Designing a minibinder against a putative restriction endonuclease domain-containing protein from Spirosoma

Target sequence: MEAVAVAEQAVEEVVRSQYELERGKPVPSKNHSRLQQRIGVELAIHYGDQYDTYSELSLEAPNPSMVPDLCLFPVEPSNWREDEVRVSAVPLTVIEIVSPSQTDTELTEKSKAYFAAGVKSYWLVQPVLRTVFVLLPNGDELVFHNDMLTDPTNGVSIDLKKVFR

Starting binder: QKKIKKSLAEVFMEQVDILKEYVEVNSEDIQDLYDLLRRIRRKSKKSGVSSEEYKKYVRKFRKLIFRIARENEDKDQ

The two are predicted to dock like this:
């Protein structure tokens, strides 16, 4: 019995470690994917003239392995002839949808790294609680549930009732 | 112009109600959440919650929630 449990744990650690090393985050679940899509749609529909929203964009800063679920940049003209696999520019806002396997310490350390690189706000979307925590570089933290989320750094407002429906 | 429409206690109470509906939470974790809520409500009534206190309460709540979510994942191991 103990040998079986150890073997199962070891297999799971290997699989998650490979994905996590490559992308710096856990494998997305159905609800993770749902929220990523719905948040991205709200941003694109209501703020697409001000911001470009990216899904799964690889960033060079703060770390090469960082691939946030969503991030926000100032809108700019597209360049379809030249592509960037890893972007050196720093986003205004990073949005991450939390997996139950992630600890508060892991996410707090990620937020500090993003803030040191120049990110202005960092969203932690907690699916289980239908809640978003907005962390700011000055140490302020905001919490939003079943209401309009408003990010003071970029002026974005999202109706969380639509997102978590 | 504050960016928060609901009181912190109202937001956290809604979270506790959600947790009780569809996540198995042991009685100690639920008690810790209610204890935190009671502290927030008392402070809000007496003197209001300062910016520094607000940050502390959000962090404490977030830590409890992450612990509860992790405990529910680990029960399958």
């Amino acid at each position: 019995m103990e040998a079986v449990a150890v073997a199962e744990q070891a297999v799971e650690e290997v699989v998650r470690s490979q994905y996590e090393l490559e992308r710096g985050k856990p494998v997305p679940s159905k609800n993770h994917s749902r929220l990523q899509q719905r948040i991205g749609v709200e941003l694109a529909i209501h703020y697409g003239d001000q911001y470009d929203t990216y899904s799964e964009l690889s960033l060079e800063a703060p770390n090469p392995s960082m691939v946030p679920d969503l991030c926000l940049f100032p809108v700019e003209p597209s360049n379809w002839r030249e592509d960037e696999v890893r972007v050196s520019a720093v986003p205004l806002t990073v949005i991450e949808i939390v997996s139950p396997s992630q600890t508060d310490t892991e996410l707090t350390e990620k937020s500090k790294a993003y803030f040191a690189a120049g990110v202005k706000s960092y969203w932690l979307v907690q699916p289980v609680l239908r809640t978003v925590f907005v962390l700011l570089p000055n140490g302020d933290e905001l919490v939003f549930h079943n209401d309009m989320l408003t990010d003071p750094t970029n002026g974005v407002s999202i109706d969380l009732k639509k997102v978590f429906r | 112009q504050k960016k928060i429409k609901k009181s912190l206690a109202e937001v956290f109470m809604e979270q506790v109600d959600i947790l009780k509906e569809y996540v198995e939470v042991n009685s100690e974790d639920i008690q810790d959440l209610y204890d935190l809520l009671r502290r927030i409500r008392r402070k809000s009534k007496k003197s209001g919650v300062s910016s520094e206190e607000y940050k502390k309460y959000v962090r404490k709540f977030r830590k409890l929630i992450f612990r509860i979510a992790r405990e529910n994942e680990d029960k399958d191991q």

Every structure and binding change described here was predicted by computer, and none was measured in the lab.

1. The Y54W mutant was predicted to bind about as well as the starting design, which remained the working design. The start had no reliable placement on the target, and the larger ring of Trp54, in the binder's third helix, found no lasting contact.

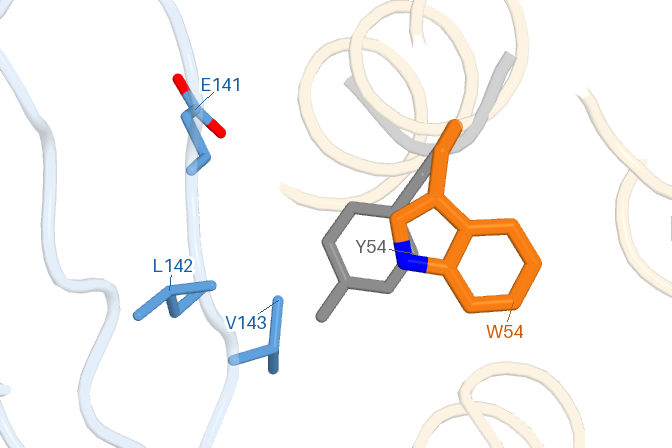
Y54W near target Glu141, Leu142 and Val143, with the old side chain gray, the new one orange and target residues blue. Throughout, dashed lines are the polar contacts of just the one model drawn; the text goes by what most predictions agree on, which may be fewer bonds.

2. For K2N/K3Q/E73W, the predicted change in binding was an increase, and this became the working design. The binder now settled into a pose, with Trp73 of helix 3 against target Pro100 and Val128. Asn2 and Gln3, in the opening loop, made no stable contact. A large ring suits that nonpolar patch better than glutamate, so Trp73 was the likeliest contributor, although it was not tested alone.

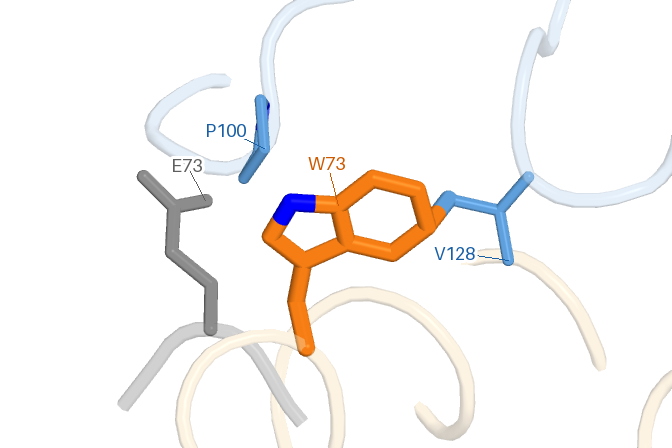
E73W with target Pro100 and Val128.

3. I18L/E21Q/K63D, placed in the working design, shifted predicted binding very unfavorably and was dropped. In the binder's first helix, Ile18 had rested on target Leu129 and His145, and Glu21 had grazed Arg130. In helix 3, Lys63 had lain against target Asp104. The variant had no dependable pose. Putting aspartate beside Asp104 may have caused repulsion, but the other mutations could also have mattered.

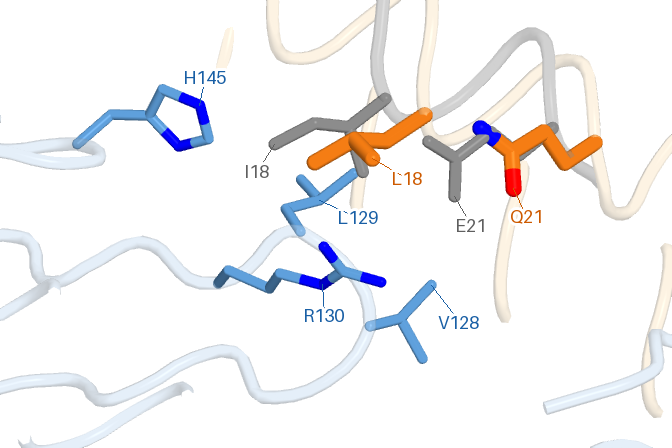
I18L and E21Q with target Val128, Leu129, Arg130 and His145.

4. Set against the working design, R59E/I65F/R70M was far inferior in predicted binding and was discarded. Along binder helix 3, Arg59 had brushed target Gly139 and Glu141, Ile65 had packed against Leu129 and Phe133, and Arg70 against Pro100 and Thr103. Again the model could not place the variant with confidence. Glutamate near Glu141, crowding by phenylalanine and the loss of Arg70 were all plausible causes.

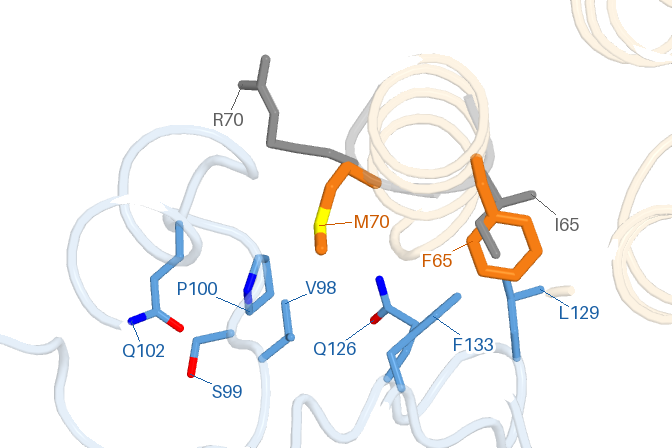
R70M and I65F with target residues including Pro100, Gln102, Leu129 and Phe133.

5. In the Q15L variant, the modelled interaction was greatly strengthened, and the mutation was kept. Here we could credit a single change. Gln15, in binder helix 1, had touched target Thr131 and His145 and hydrogen-bonded to Thr131. Leucine gave up that bond but kept both neighbors and reached Leu129 and Phe133, while binder Leu8 and Phe12 came to rest on target Val143. Nonpolar packing on this strand surface was apparently worth more than the hydrogen bond.

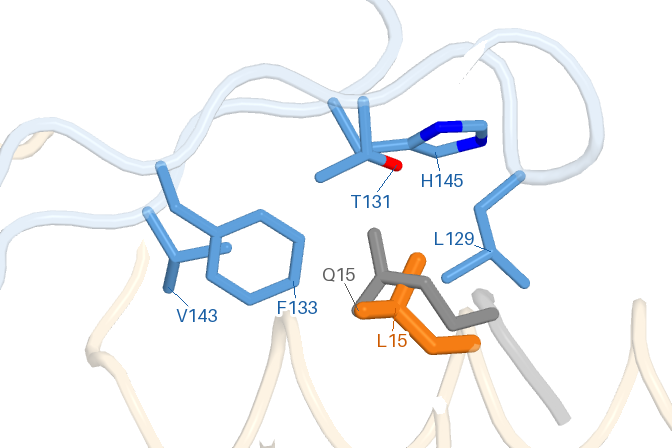
Q15L with target Leu129, Thr131, Phe133, Val143 and His145.

6. Benchmarked against the working design, K63I/F66L ranked higher for predicted binding and replaced it. In helix 3, Ile63 lay against target Asp104, as the lysine had. Leu66 kept the phenylalanine's contacts with target Gln126 and Phe133 but no longer reached Leu107 or Leu124. Meanwhile, binder Arg70 traded a hydrogen bond to the Pro100 backbone for a salt bridge with Asp104, and binder Arg62 gained target Leu135. The benefit may have come from these neighbors rearranging.

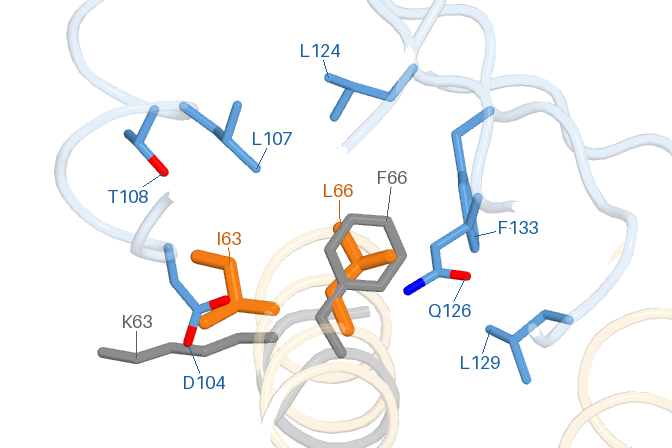
F66L and K63I with target residues including Asp104, Leu107, Leu124, Gln126 and Phe133.

7. The R62A/R67E/A69V mutant was expected to bind far less tightly than the working design and was set aside. Binder Arg62 had stretched across target Phe133 and Leu135 and formed a salt bridge with Glu141. Arg67 had just reached target Asp104, and Ala69 had touched Leu129. No convincing pose remained. Alanine could supply neither the reach nor the charge of Arg62, and Glu67 probably brought another acid close to Asp104.

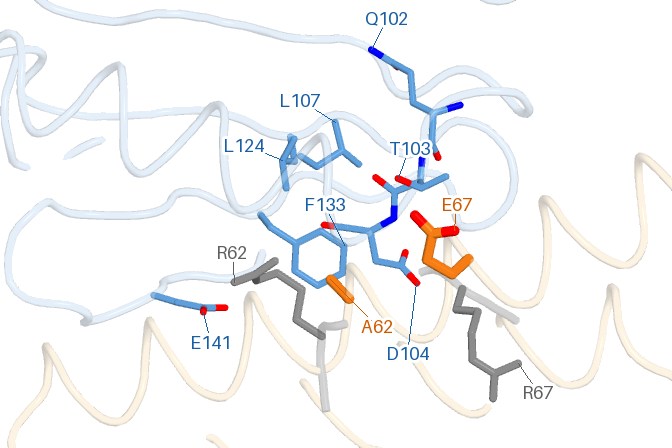
R62A and R67E with target residues including Asp104, Leu124, Phe133 and Glu141.

8. For K55Q/R62E/W73F, the computed change in binding was a large decrease, so the working design stood. Binder Lys55 had hydrogen-bonded to the backbone of target Asn138 and touched Gly139, while Trp73 had covered Ser99, Pro100, Pro127 and Val128. The variant shrank that ring, turned the Arg62 partner of target Glu141 into a like charge, and lost any clear pose. Both replacements of Arg62 had now accompanied large predicted losses, which suggested its importance without isolating it.

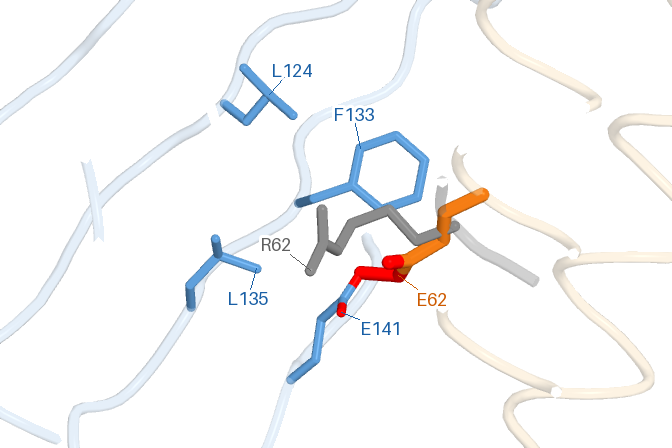
R62E with target Leu124, Phe133, Leu135 and Glu141.

9. Y22Q/L66F/A69I shifted predicted binding favorably and was carried forward. In binder helix 1, Tyr22 had only skimmed target Arg130, whereas Gln22 touched Val128 and hydrogen-bonded to its backbone. Restoring Phe66 recovered target Leu107 and Leu124, and Ile69 added Gln126 and Val128 to the alanine's contact with Leu129. Binder Lys55 and Arg67 also gained salt bridges, to target Asp140 and Asp104 respectively. Fuller packing probably helped, and the smaller Leu66 had evidently not been essential.

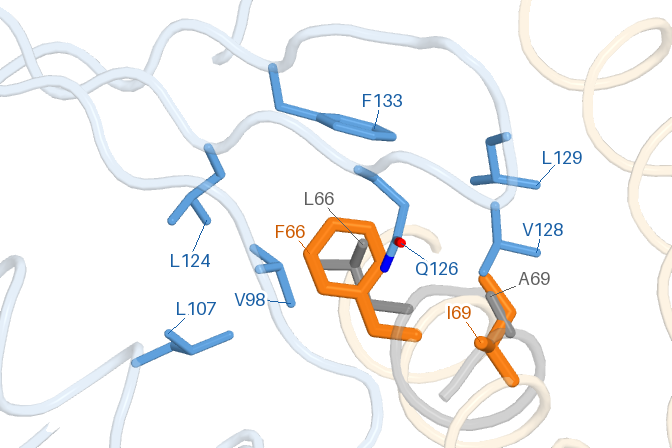
L66F and A69I with target residues including Leu107, Leu124, Gln126, Val128, Leu129 and Phe133.

10. Set against the working design, K45A/N72D/D74A was about equal in predicted binding and was not adopted. These binder positions, in helix 2, helix 3 and the final loop, had no persistent target contact before or after. Some contacts elsewhere came and went, including the salt bridges of binder Lys55 and Arg70, with little net effect.

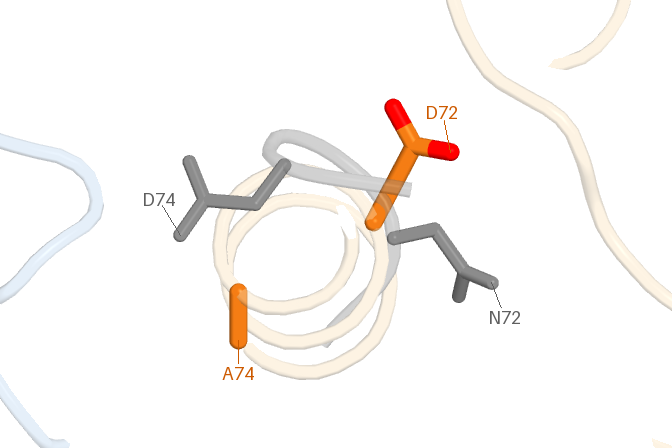
D74A and N72D, with no target residue close enough to be drawn.

11. In the K75R variant, the predicted interaction was weakened, and Lys75 stayed. Neither side chain in this binder loop held a contact with the target. Elsewhere, binder Phe12 lost target Val143, Gln22 lost its backbone hydrogen bond, and Trp73 gained Ser101 but lost Val128. The contacts did not explain how so mild a substitution caused this.

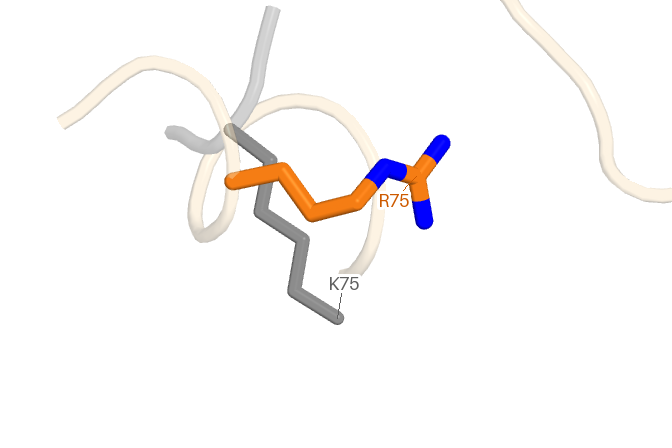
K75R, with no target residue near enough to be drawn.

12. Benchmarked against the working design, K5G/I30A/R70H ranked lower for predicted binding and was not kept. Binder positions 5 and 30 stayed clear of the interface. Arg70 had hydrogen-bonded to the backbone of target Gln102 and paired with Asp104. His70 bonded to the Pro100 backbone instead and lay along Ser101, Gln102 and Thr103, but made no salt bridge. A shorter, mostly neutral side chain may have suited this spot less well, though losing Ile30 could also have loosened the binder's fold.

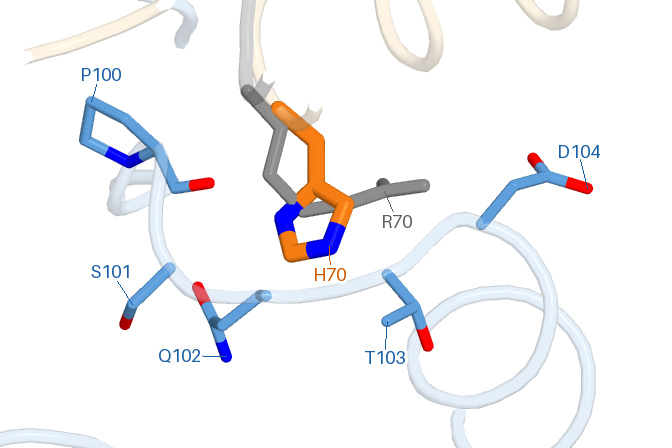
R70H with target Pro100, Ser101, Gln102, Thr103 and Asp104.

13. The F12L/L15Y mutant was expected to bind much more weakly than the working design and was discarded. In helix 1, Leu12 lost the phenylalanine's hold on target Val143. Tyr15 touched target Leu129, Thr131 and His145 and hydrogen-bonded to Thr131, but lacked the leucine's contact with Phe133. Like the original glutamine, it made that bond while missing Phe133, which again suggested that nonpolar fit mattered more here. The mutation at position 12 may have shared the cost.

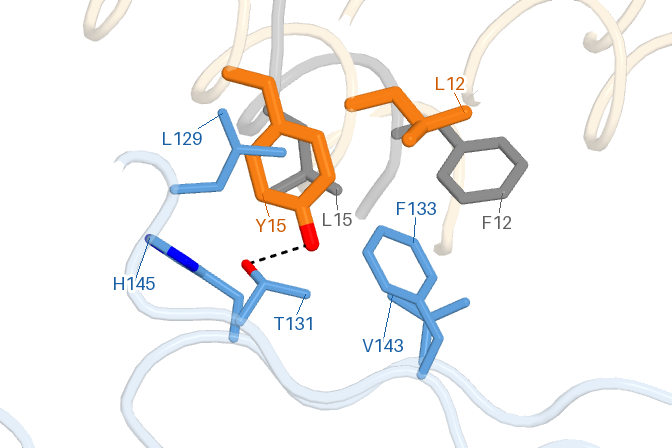
L15Y and F12L with target Leu129, Thr131, Phe133, Val143 and His145.

14. For D29N/D32E/K56E, the predicted change in binding was a steep decrease, and the mutations were dropped. None of these binder positions, in helices 2 and 3, steadily touched the target before or after. Yet the pose moved: binder Leu8, Val11 and Phe12 left target Val143, while Ile30 and Tyr34 of helix 2 met target Leu129 and Val143 respectively. Reversing the charge at position 56 might have disfavored the acidic Asp140 and Glu141 region, but no direct contact showed this.

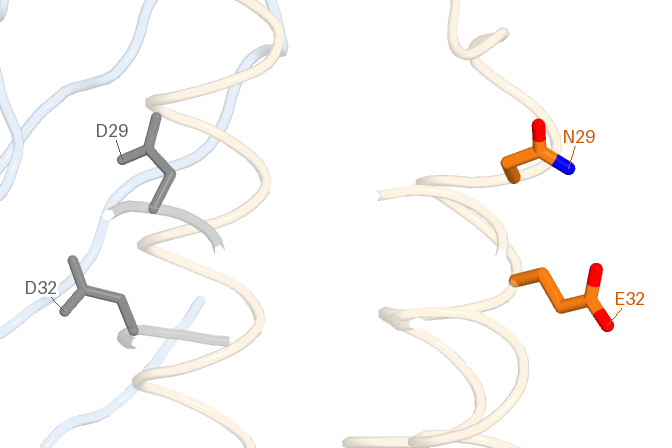
D29N and D32E, with no target residue within drawing range.

15. R70H/K75R, placed in the working design, shifted predicted binding unfavorably and was not retained. His70 again lay along the target's Pro100 loop without the salt bridge to Asp104, and Arg75 stayed off the target. Binder Leu8 and Phe12 lost target Val143, and Leu15 lost Phe133. Since K75R alone had already lowered predicted binding, we could not pin this result on the histidine.

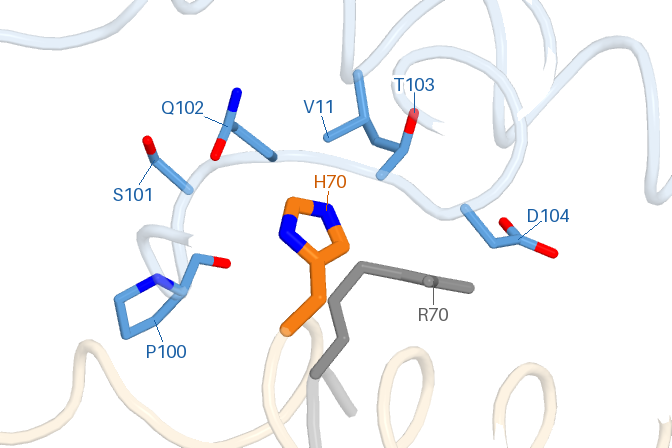
R70H with target residues including Pro100, Ser101, Gln102, Thr103 and Asp104.

16. Set against the working design, L19Y/V49A was inferior in predicted binding and was left behind. In binder helix 1, Leu19 had grazed target Leu129, and Tyr19 merely grazed Val128. Loop position 49 stayed at the fringe of target Asp140. Binder Ser7 and Glu10 gained contacts, but Val11 and Phe12 lost target Val143 and Leu15 lost Thr131, suggesting that helix 1 had slipped slightly.

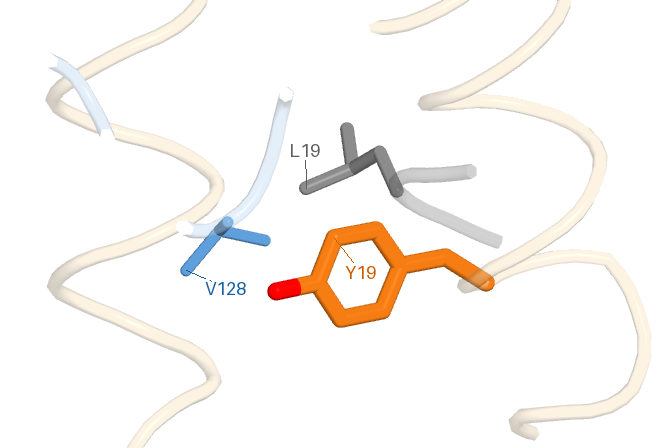
L19Y with target Val128.

The best design overall came from variant 9 and carried K2N/K3Q/Q15L/Y22Q/K63I/A69I/E73W. It had a confidently modelled interface and was predicted to bind far better than the start.

Final binder: QNQIKKSLAEVFMELVDILKEQVEVNSEDIQDLYDLLRRIRRKSKKSGVSSEEYKKYVRKFRILIFRIIRENWDKDQ

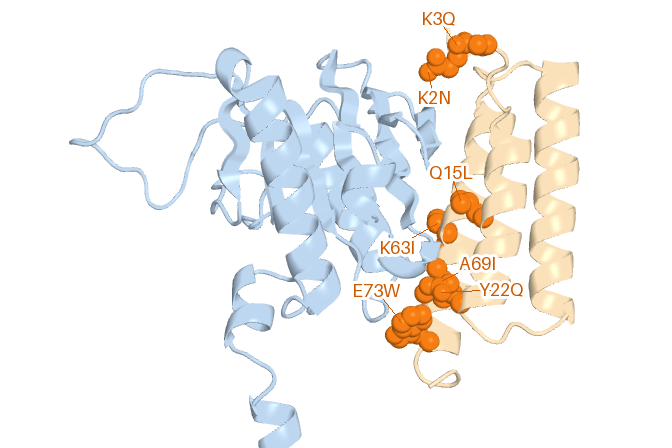
The final complex, with the target pale blue, the binder pale orange and side chains that differ from the start as orange spheres.

So what did this target want? The predictions favored a nonpolar face built from binder helices 1 and 3. The clearest preference was for leucine at position 15, against target Thr131, Phe133 and His145. Around it, binder Leu8, Val11 and Phe12 covered target Val143, while Ile18, Ile65 and Ile69 covered Leu129. Binder Phe66 reached target Leu107, Leu124, Gln126 and Phe133, although leucine was tolerated there, and the large ring of Trp73 lay on Pro100 and Val128.

Around that core, the predictions favored long, basic side chains facing the target's acids: Lys55 at Asp140, Arg62 at Glu141, and Arg67 and Arg70 at Asp104. Binder Gln22 offered a polar group to the backbone of target Val128. They argued against placing acids along that face of helix 3, shortening Arg62 or Phe12, or putting a polar side chain at position 15, though most of this evidence came from combined mutations. Even positions away from the interface could not be assumed safe to change.